# Side-chain preferences of a minibinder against a Bacteroidota L,D-transpeptidase domain protein

The surface covered by this 90-residue minibinder comprises strands, adjoining loops and a short helical stretch, with hydrophobic side chains lying among lysines and arginines. It belongs to a murein L,D-transpeptidase catalytic domain-containing protein from Bacteroidota. All structures and binding outcomes here are computed, and none has experimental support.

Target sequence: MIASGAYNSKIAFFIDMRIKSGKNRFFVYDLENSTILDEGLVANGSGSETGIKGELKFSNEPNSKCTSLGRYAIGKSYRGIFGKAYVLKGLDQTNNNAIKRMIVLHSYSAVPENEQDYYIALSHGCPMVSEVFFKRLEKIIDNSKSNIILNIYY

Starting binder sequence: QPDLFTEKGKRAIVALLRAYGFSEDEANEVVDILREKAPGKSIDEVEHPLRFWLAVADEEGEENGNGRKSLTMAELERVIDAAVAVLRAQ

The starting binder, which serves as the first lead, engages mainly through helix 3. Its Phe52, Trp53 and Val56 cover a patch formed by target Tyr78, Val87, Ile99, Met102 and Val104, while its glutamates 59, 62 and 63 face target Lys76 and Lys89.

## Trial 1

For the binder carrying p.Val86Arg, predicted association with the target is on par with the current lead. Both side chains rest on target Met102 from helix 4, so the aliphatic stem of arginine may stand in for valine. The edit is not kept.

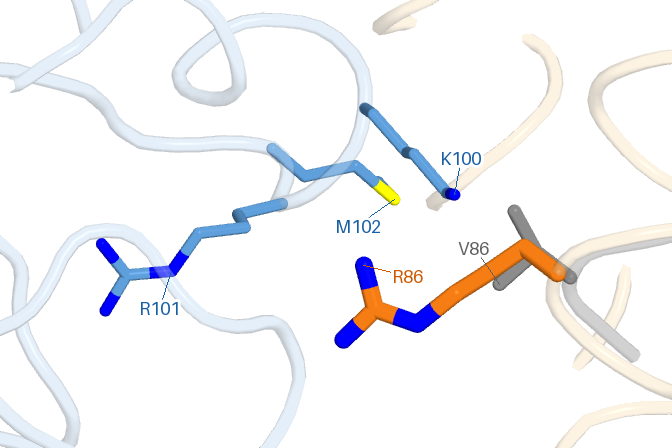
The p.Val86Arg edit beside target Lys100, Arg101 and Met102, with the old side chain gray, the new one orange and target residues blue. In every panel, a dashed line is a polar contact in that particular model; only those that persist from model to model count as bonds in the text.

## Trial 2

Taken alone, p.Trp53Tyr is predicted to bind more tightly than the current lead. Tryptophan on helix 3 contacts only target Ile99; tyrosine retains that contact, hydrogen-bonds to the Ile99 backbone and reaches target Met102, which binder Pro49 now also meets. The phenol probably suits a site offering both nonpolar surface and exposed backbone. The edit is carried forward.

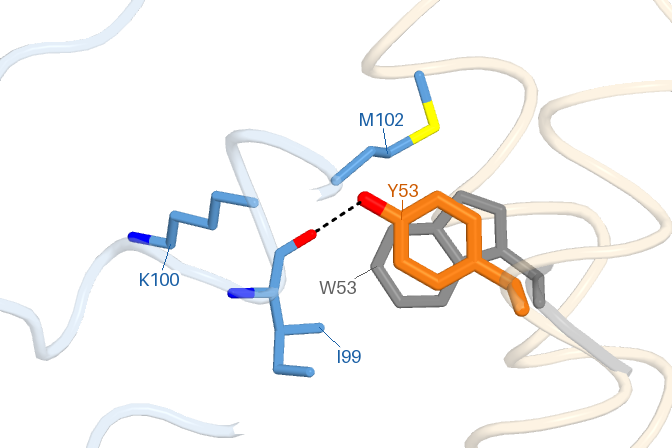
The p.Trp53Tyr edit with target Ile99, Lys100 and Met102.

## Trial 3

If p.His48Asp + p.Asp58Leu + p.Val86Arg is engineered into this binder, the target is expected to find it a tighter partner. Binder His48 hydrogen-bonds to target Tyr78 and touches Gly80, Ile81 and Met102, whereas aspartate keeps only Ile81. Binder Leu58 lies against target Lys76 without the former salt bridge, Arg86 stays on target Met102, and binder Ala89 gains a backbone hydrogen bond to target Asn63. Since several contacts are lost, the gain has no clear explanation. All three edits are kept.

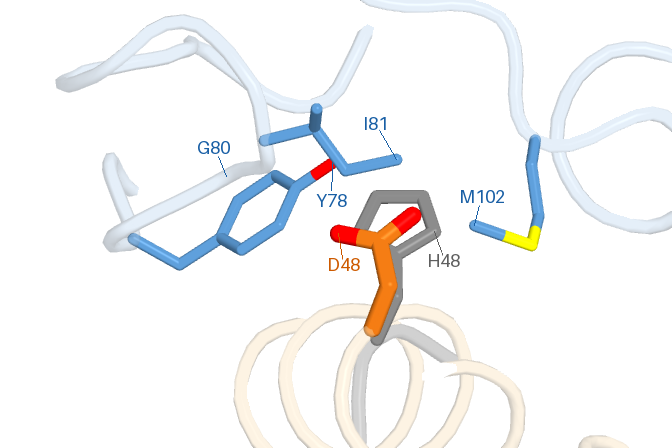
The p.His48Asp edit with target Tyr78, Gly80, Ile81 and Met102.

## Trial 4

For p.Pro49Phe + p.Arg51Trp + p.Ala55Asp + p.Ala89Leu, the predicted effect is strongly unfavorable for binding, and the variant cannot be placed reliably. In the current lead, Pro49 meets target Met102, Arg51 meets target Tyr78 and Arg79, Ala55 skims the target strands, and Ala89 bonds to target Asn63. Added bulk or a partly buried charge at 55 could be responsible. The set is discarded.

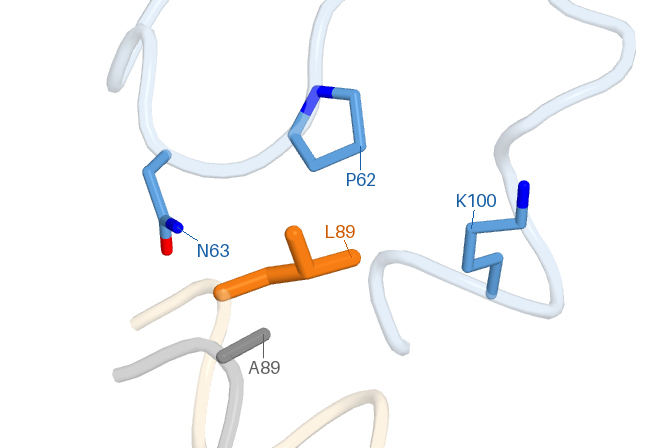
The p.Ala89Leu edit, overlaid on the earlier pose, near target Pro62, Asn63 and Lys100.

## Trial 5

For the binder carrying p.Ala19Asp + p.Lys37Arg + p.Pro49Ala + p.Leu54Ile, modelled association is favored over the current lead. Only position 49 steadily contacts the target, at Met102 both before and after. Binder Arg86 now reaches target Arg101, while binder Glu63 loses its salt bridge to target Lys89. Alanine may suit helix 3 better than proline, but its contribution is not isolated. All four edits are retained.

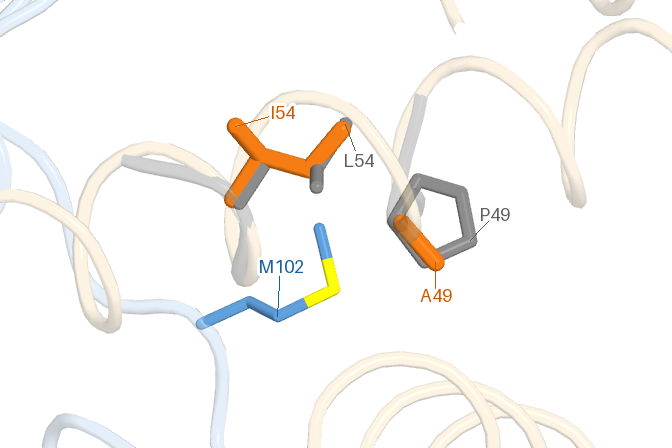
The p.Pro49Ala and p.Leu54Ile edits with target Met102.

## Trial 6

Taken as a whole, p.Ala49Leu + p.Glu59Arg + p.Gln90Val is predicted to bind far less tightly, with no dependable binding mode. Binder Glu59 hydrogen-bonds to target Asn147 and the Lys76 backbone, and arginine there may be repelled by the nearby lysines. The edits at binder 49, against target Met102, and 90, grazing target Asn63, may also contribute. The current lead stands.

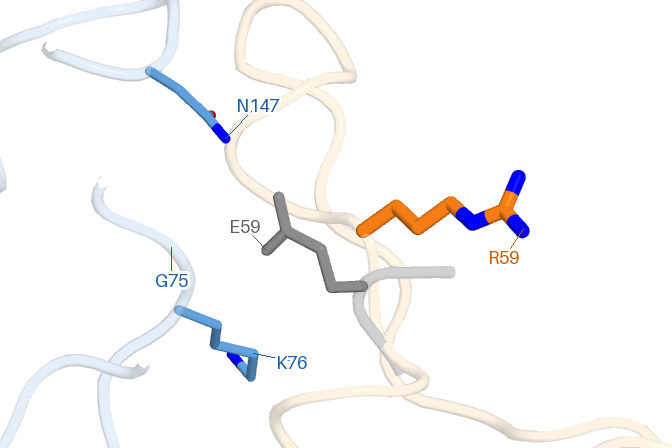
The p.Glu59Arg edit with target Gly75, Lys76 and Asn147.

## Trial 7

With p.Leu4Arg + p.Asn28Arg + p.Leu58Ala + p.Gly61Ala built in, the binder is predicted to be a tighter partner. Alanine at 58 preserves leucine's contact with target Lys76, and the other edited positions have no persistent target contact. Binder Glu59 gains a salt bridge to target Lys89. Replacing glycine might stiffen helix 3, although no single edit can be credited. This variant becomes the current lead.

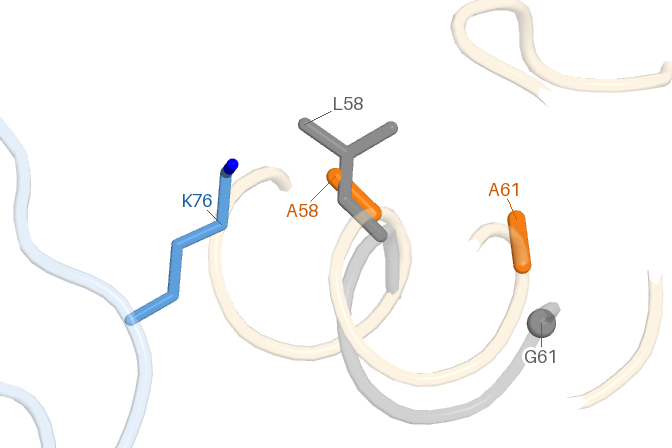
The p.Leu58Ala and p.Gly61Ala edits with target Lys76.

## Trial 8

The computed effect of p.Glu47Asp + p.Ala49Ser + p.Val56Ile + p.Ala58Gln is strongly unfavorable for binding. Binder positions 49, 56 and 58 keep their partners, but 47 and Arg51 lose touch with target Arg79. Meanwhile, binder Asp48 bonds to the target Ile81 backbone, and binder Glu63 pairs again with target Lys89. These mixed changes do not explain so large a loss. None of the edits is kept.

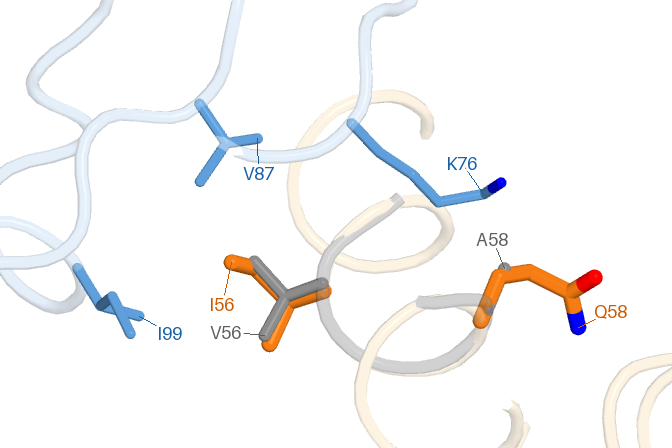
The p.Val56Ile and p.Ala58Gln edits with target Lys76, Val87 and Ile99.

## Trial 9

For the binder carrying p.Phe52Met, predicted association is disfavored relative to the current lead. Methionine still contacts target Tyr78, Val87, Ile99 and Met102 but misses Val104. A flexible chain probably fills this hydrophobic patch less completely than a ring, despite new contacts made by binder Asp48 and Ala55. Phenylalanine stays.

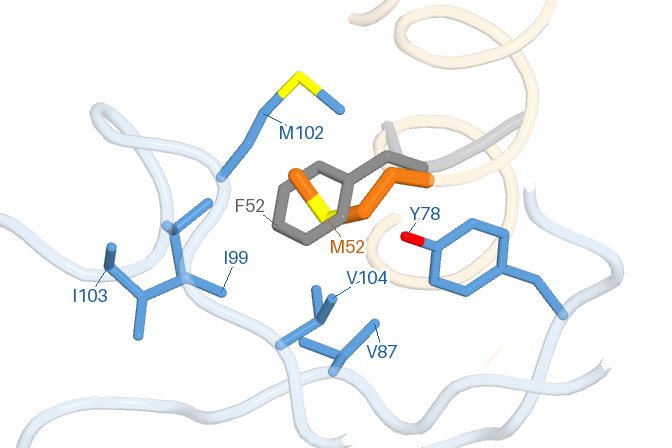
The p.Phe52Met edit with target Tyr78, Val87, Ile99, Met102 and Val104.

## Trial 10

As a set, p.Asp48Thr + p.Arg51Lys + p.Phe52Gly is expected to bind much less tightly, and no credible complex emerges. Glycine removes the ring from the hydrophobic patch and may weaken helix 3. That is a plausible cause, though the binder residues facing target Ile81, Tyr78 and Arg79 change too. The set is rejected.

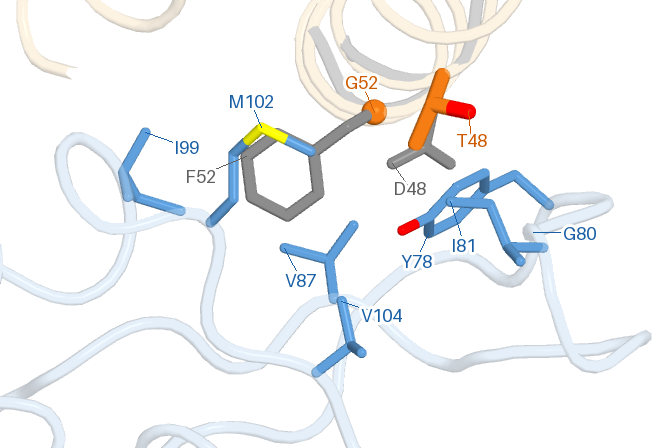
The p.Phe52Gly and p.Asp48Thr edits, overlaid on the earlier pose, with target Tyr78, Ile81, Val87, Ile99 and Met102.

## Trial 11

If p.Ala89Thr is introduced, the target is predicted to find an essentially unchanged partner. The hydrogen bond from this helix 4 position to target Asn63 persists, presumably because it uses the binder's backbone. The current lead keeps alanine.

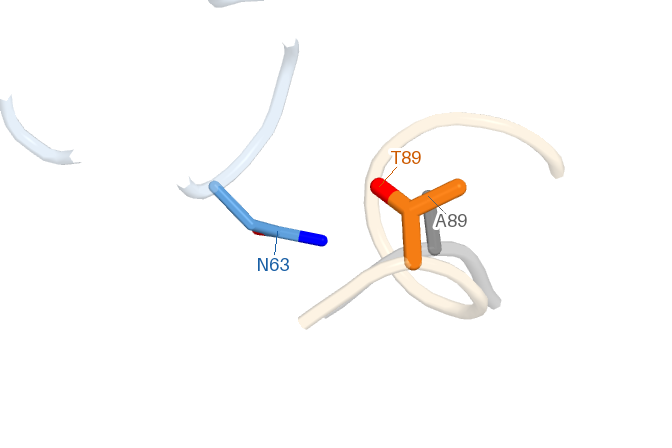
The p.Ala89Thr edit with target Asn63.

## Trial 12

For p.Phe52Thr + p.Glu59Leu + p.Glu62Gln + p.Arg86Met, the modelled effect is highly unfavorable for binding, leaving the binder's placement uncertain. Threonine offers the hydrophobic patch less surface, and leucine cannot reproduce glutamate's polar bonds. The binder also loses a charge near target Lys76 and the arginine that bonds to the target Arg101 backbone. These effects cannot be separated, and all four edits are dropped.

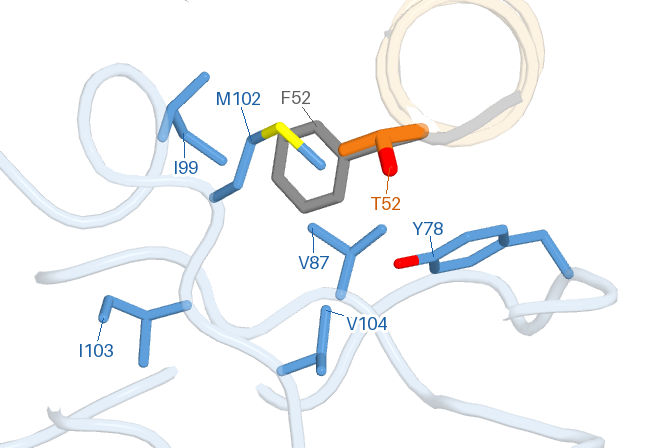
The p.Phe52Thr edit, overlaid on the earlier pose, with target Tyr78, Val87, Ile99, Met102 and Val104.

## Trial 13

For the binder carrying p.Asp48Phe, computed association is heavily disfavored, with no trustworthy docked arrangement. Aspartate sits against Ile81 in a target loop. Because histidine is accommodated here in earlier leads, the difficulty may lie in a somewhat larger, wholly nonpolar ring. Aspartate remains.

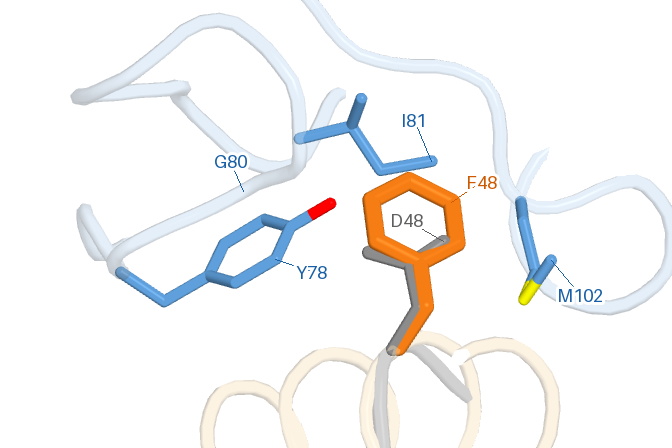
The p.Asp48Phe edit with target Tyr78, Gly80, Ile81 and Met102.

## Trial 14

Taken together, p.Ser42Asp + p.Asp48Gln + p.Ala58Tyr gives a variant predicted to bind less tightly. Binder Gln48 adds hydrogen bonds to the backbone of target Arg79 and Ile81, but binder Tyr58 loses hold of target Lys76, and the salt bridge from binder Glu59 to target Lys89 disappears. Binder loop position 42 stays off the interface. The losses may outweigh the added bonds, and the current lead is unchanged.

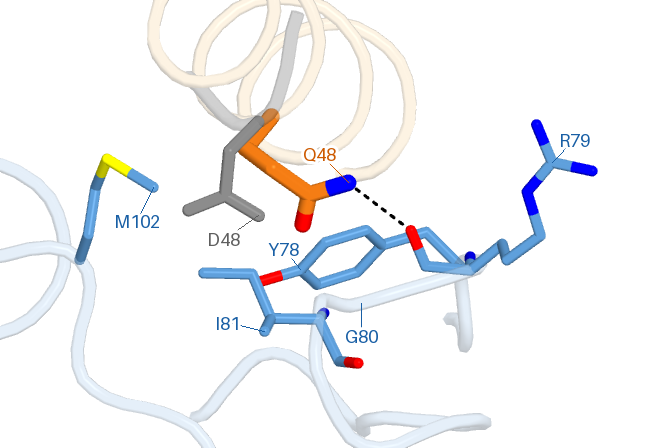
The p.Asp48Gln edit with target Tyr78, Arg79, Gly80 and Ile81.

## Trial 15

If p.Glu59Phe is engineered in, the target is expected to find the binder a looser partner. The ring spreads over target Ala73, Gly75, Lys76, Lys89 and Asn147 but forfeits glutamate's hydrogen bonds and salt bridge. Although binder Glu63 takes over pairing with target Lys89, polar complementarity at 59 appears to matter more than broad contact. Glutamate is retained.

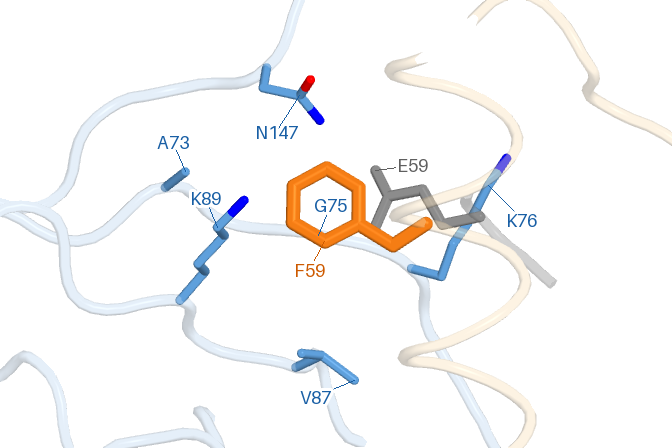
The p.Glu59Phe edit with target Ala73, Gly75, Lys76, Lys89 and Asn147.

## Trial 16

The predicted effect of p.Ala49Phe + p.Phe52Leu + p.Val56Phe + p.Arg86Glu is severely unfavorable for binding, and no reliable complex results. New rings at binder 49 and 56 may crowd target Met102, Val87 and Ile99, while leucine may underfill the patch. Glutamate also cannot donate arginine's side-chain hydrogen bonds near target Arg101. The set is discarded.

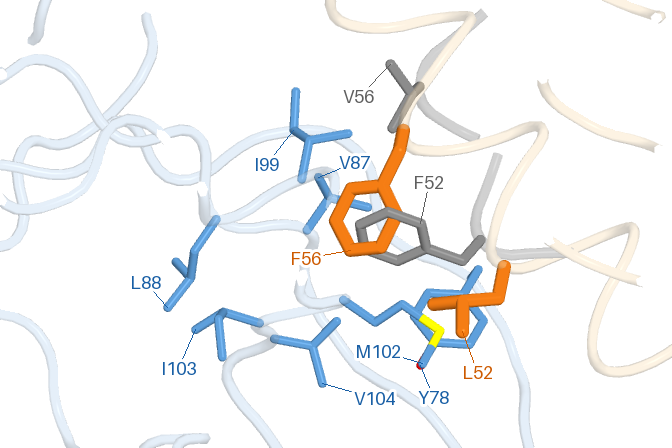
The p.Phe52Leu and p.Val56Phe edits with target Tyr78, Val87, Ile99, Met102 and Val104.

## Trial 17

For the binder carrying p.Phe52Met + p.Tyr53Val + p.Glu59Gln + p.Ala89Val, predicted association is greatly disfavored, and the binding mode is unresolved. Methionine at 52 is already unfavorable alone. Losing the tyrosine that bonds to the backbone of target Ile99 and Lys100, along with the charge facing target Lys89, plausibly compounds this; the role of binder Val89 is unclear. The current lead stands.

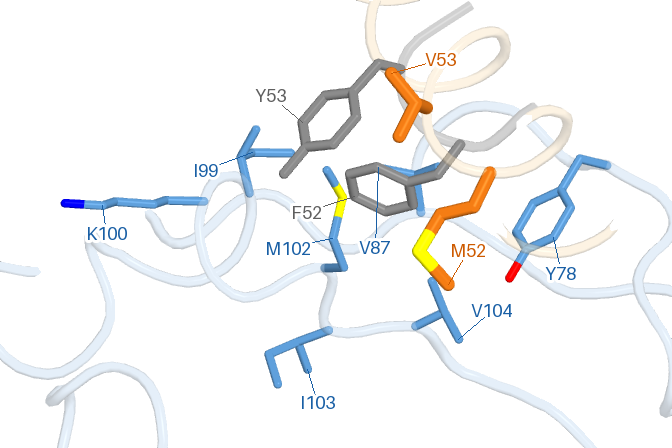
The p.Phe52Met and p.Tyr53Val edits with target Tyr78, Val87, Ile99, Lys100 and Met102.

## What the target wants from a binder

The best design comes from trial 7, with a confidently modelled interface and predicted binding far better than at the start. Relative to the starting sequence, it carries p.Leu4Arg + p.Ala19Asp + p.Asn28Arg + p.Lys37Arg + p.His48Asp + p.Pro49Ala + p.Trp53Tyr + p.Leu54Ile + p.Asp58Ala + p.Gly61Ala + p.Val86Arg.

Final binder sequence: QPDRFTEKGKRAIVALLRDYGFSEDEAREVVDILRERAPGKSIDEVEDALRFYIAVAAEEAEENGNGRKSLTMAELERVIDAAVARLRAQ

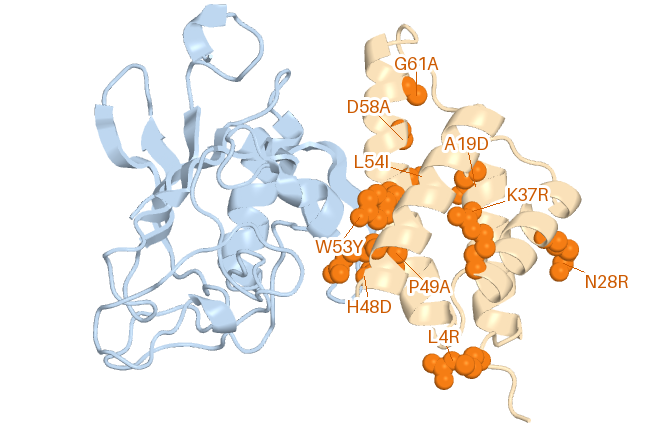
The final complex, with the target pale blue, the binder pale orange and side chains that differ from the start as orange spheres.

The predictions favor a helix that covers the hydrophobic patch and makes polar bonds around it. Single edits support three binder residues: Phe52 spanning the patch, Tyr53 combining packing with bonds to the target backbone, and Glu59 engaging target Lys76, Lys89 and Asn147.

More tentatively, the predictions favor compact side chains on the rest of this face: aspartate at 48, alanine at 49, 55 and 58, and valine at 56. On helix 4, Arg86 contacts target Arg101 and Met102, though it is neutral when introduced alone, and position 89 accepts alanine or threonine.

The predictions argue against phenylalanine at binder 48 or 59 and methionine at 52. Combined edits also suggest avoiding other nonaromatic residues at 52, positive charge at 59 and added bulk at 49 or 56.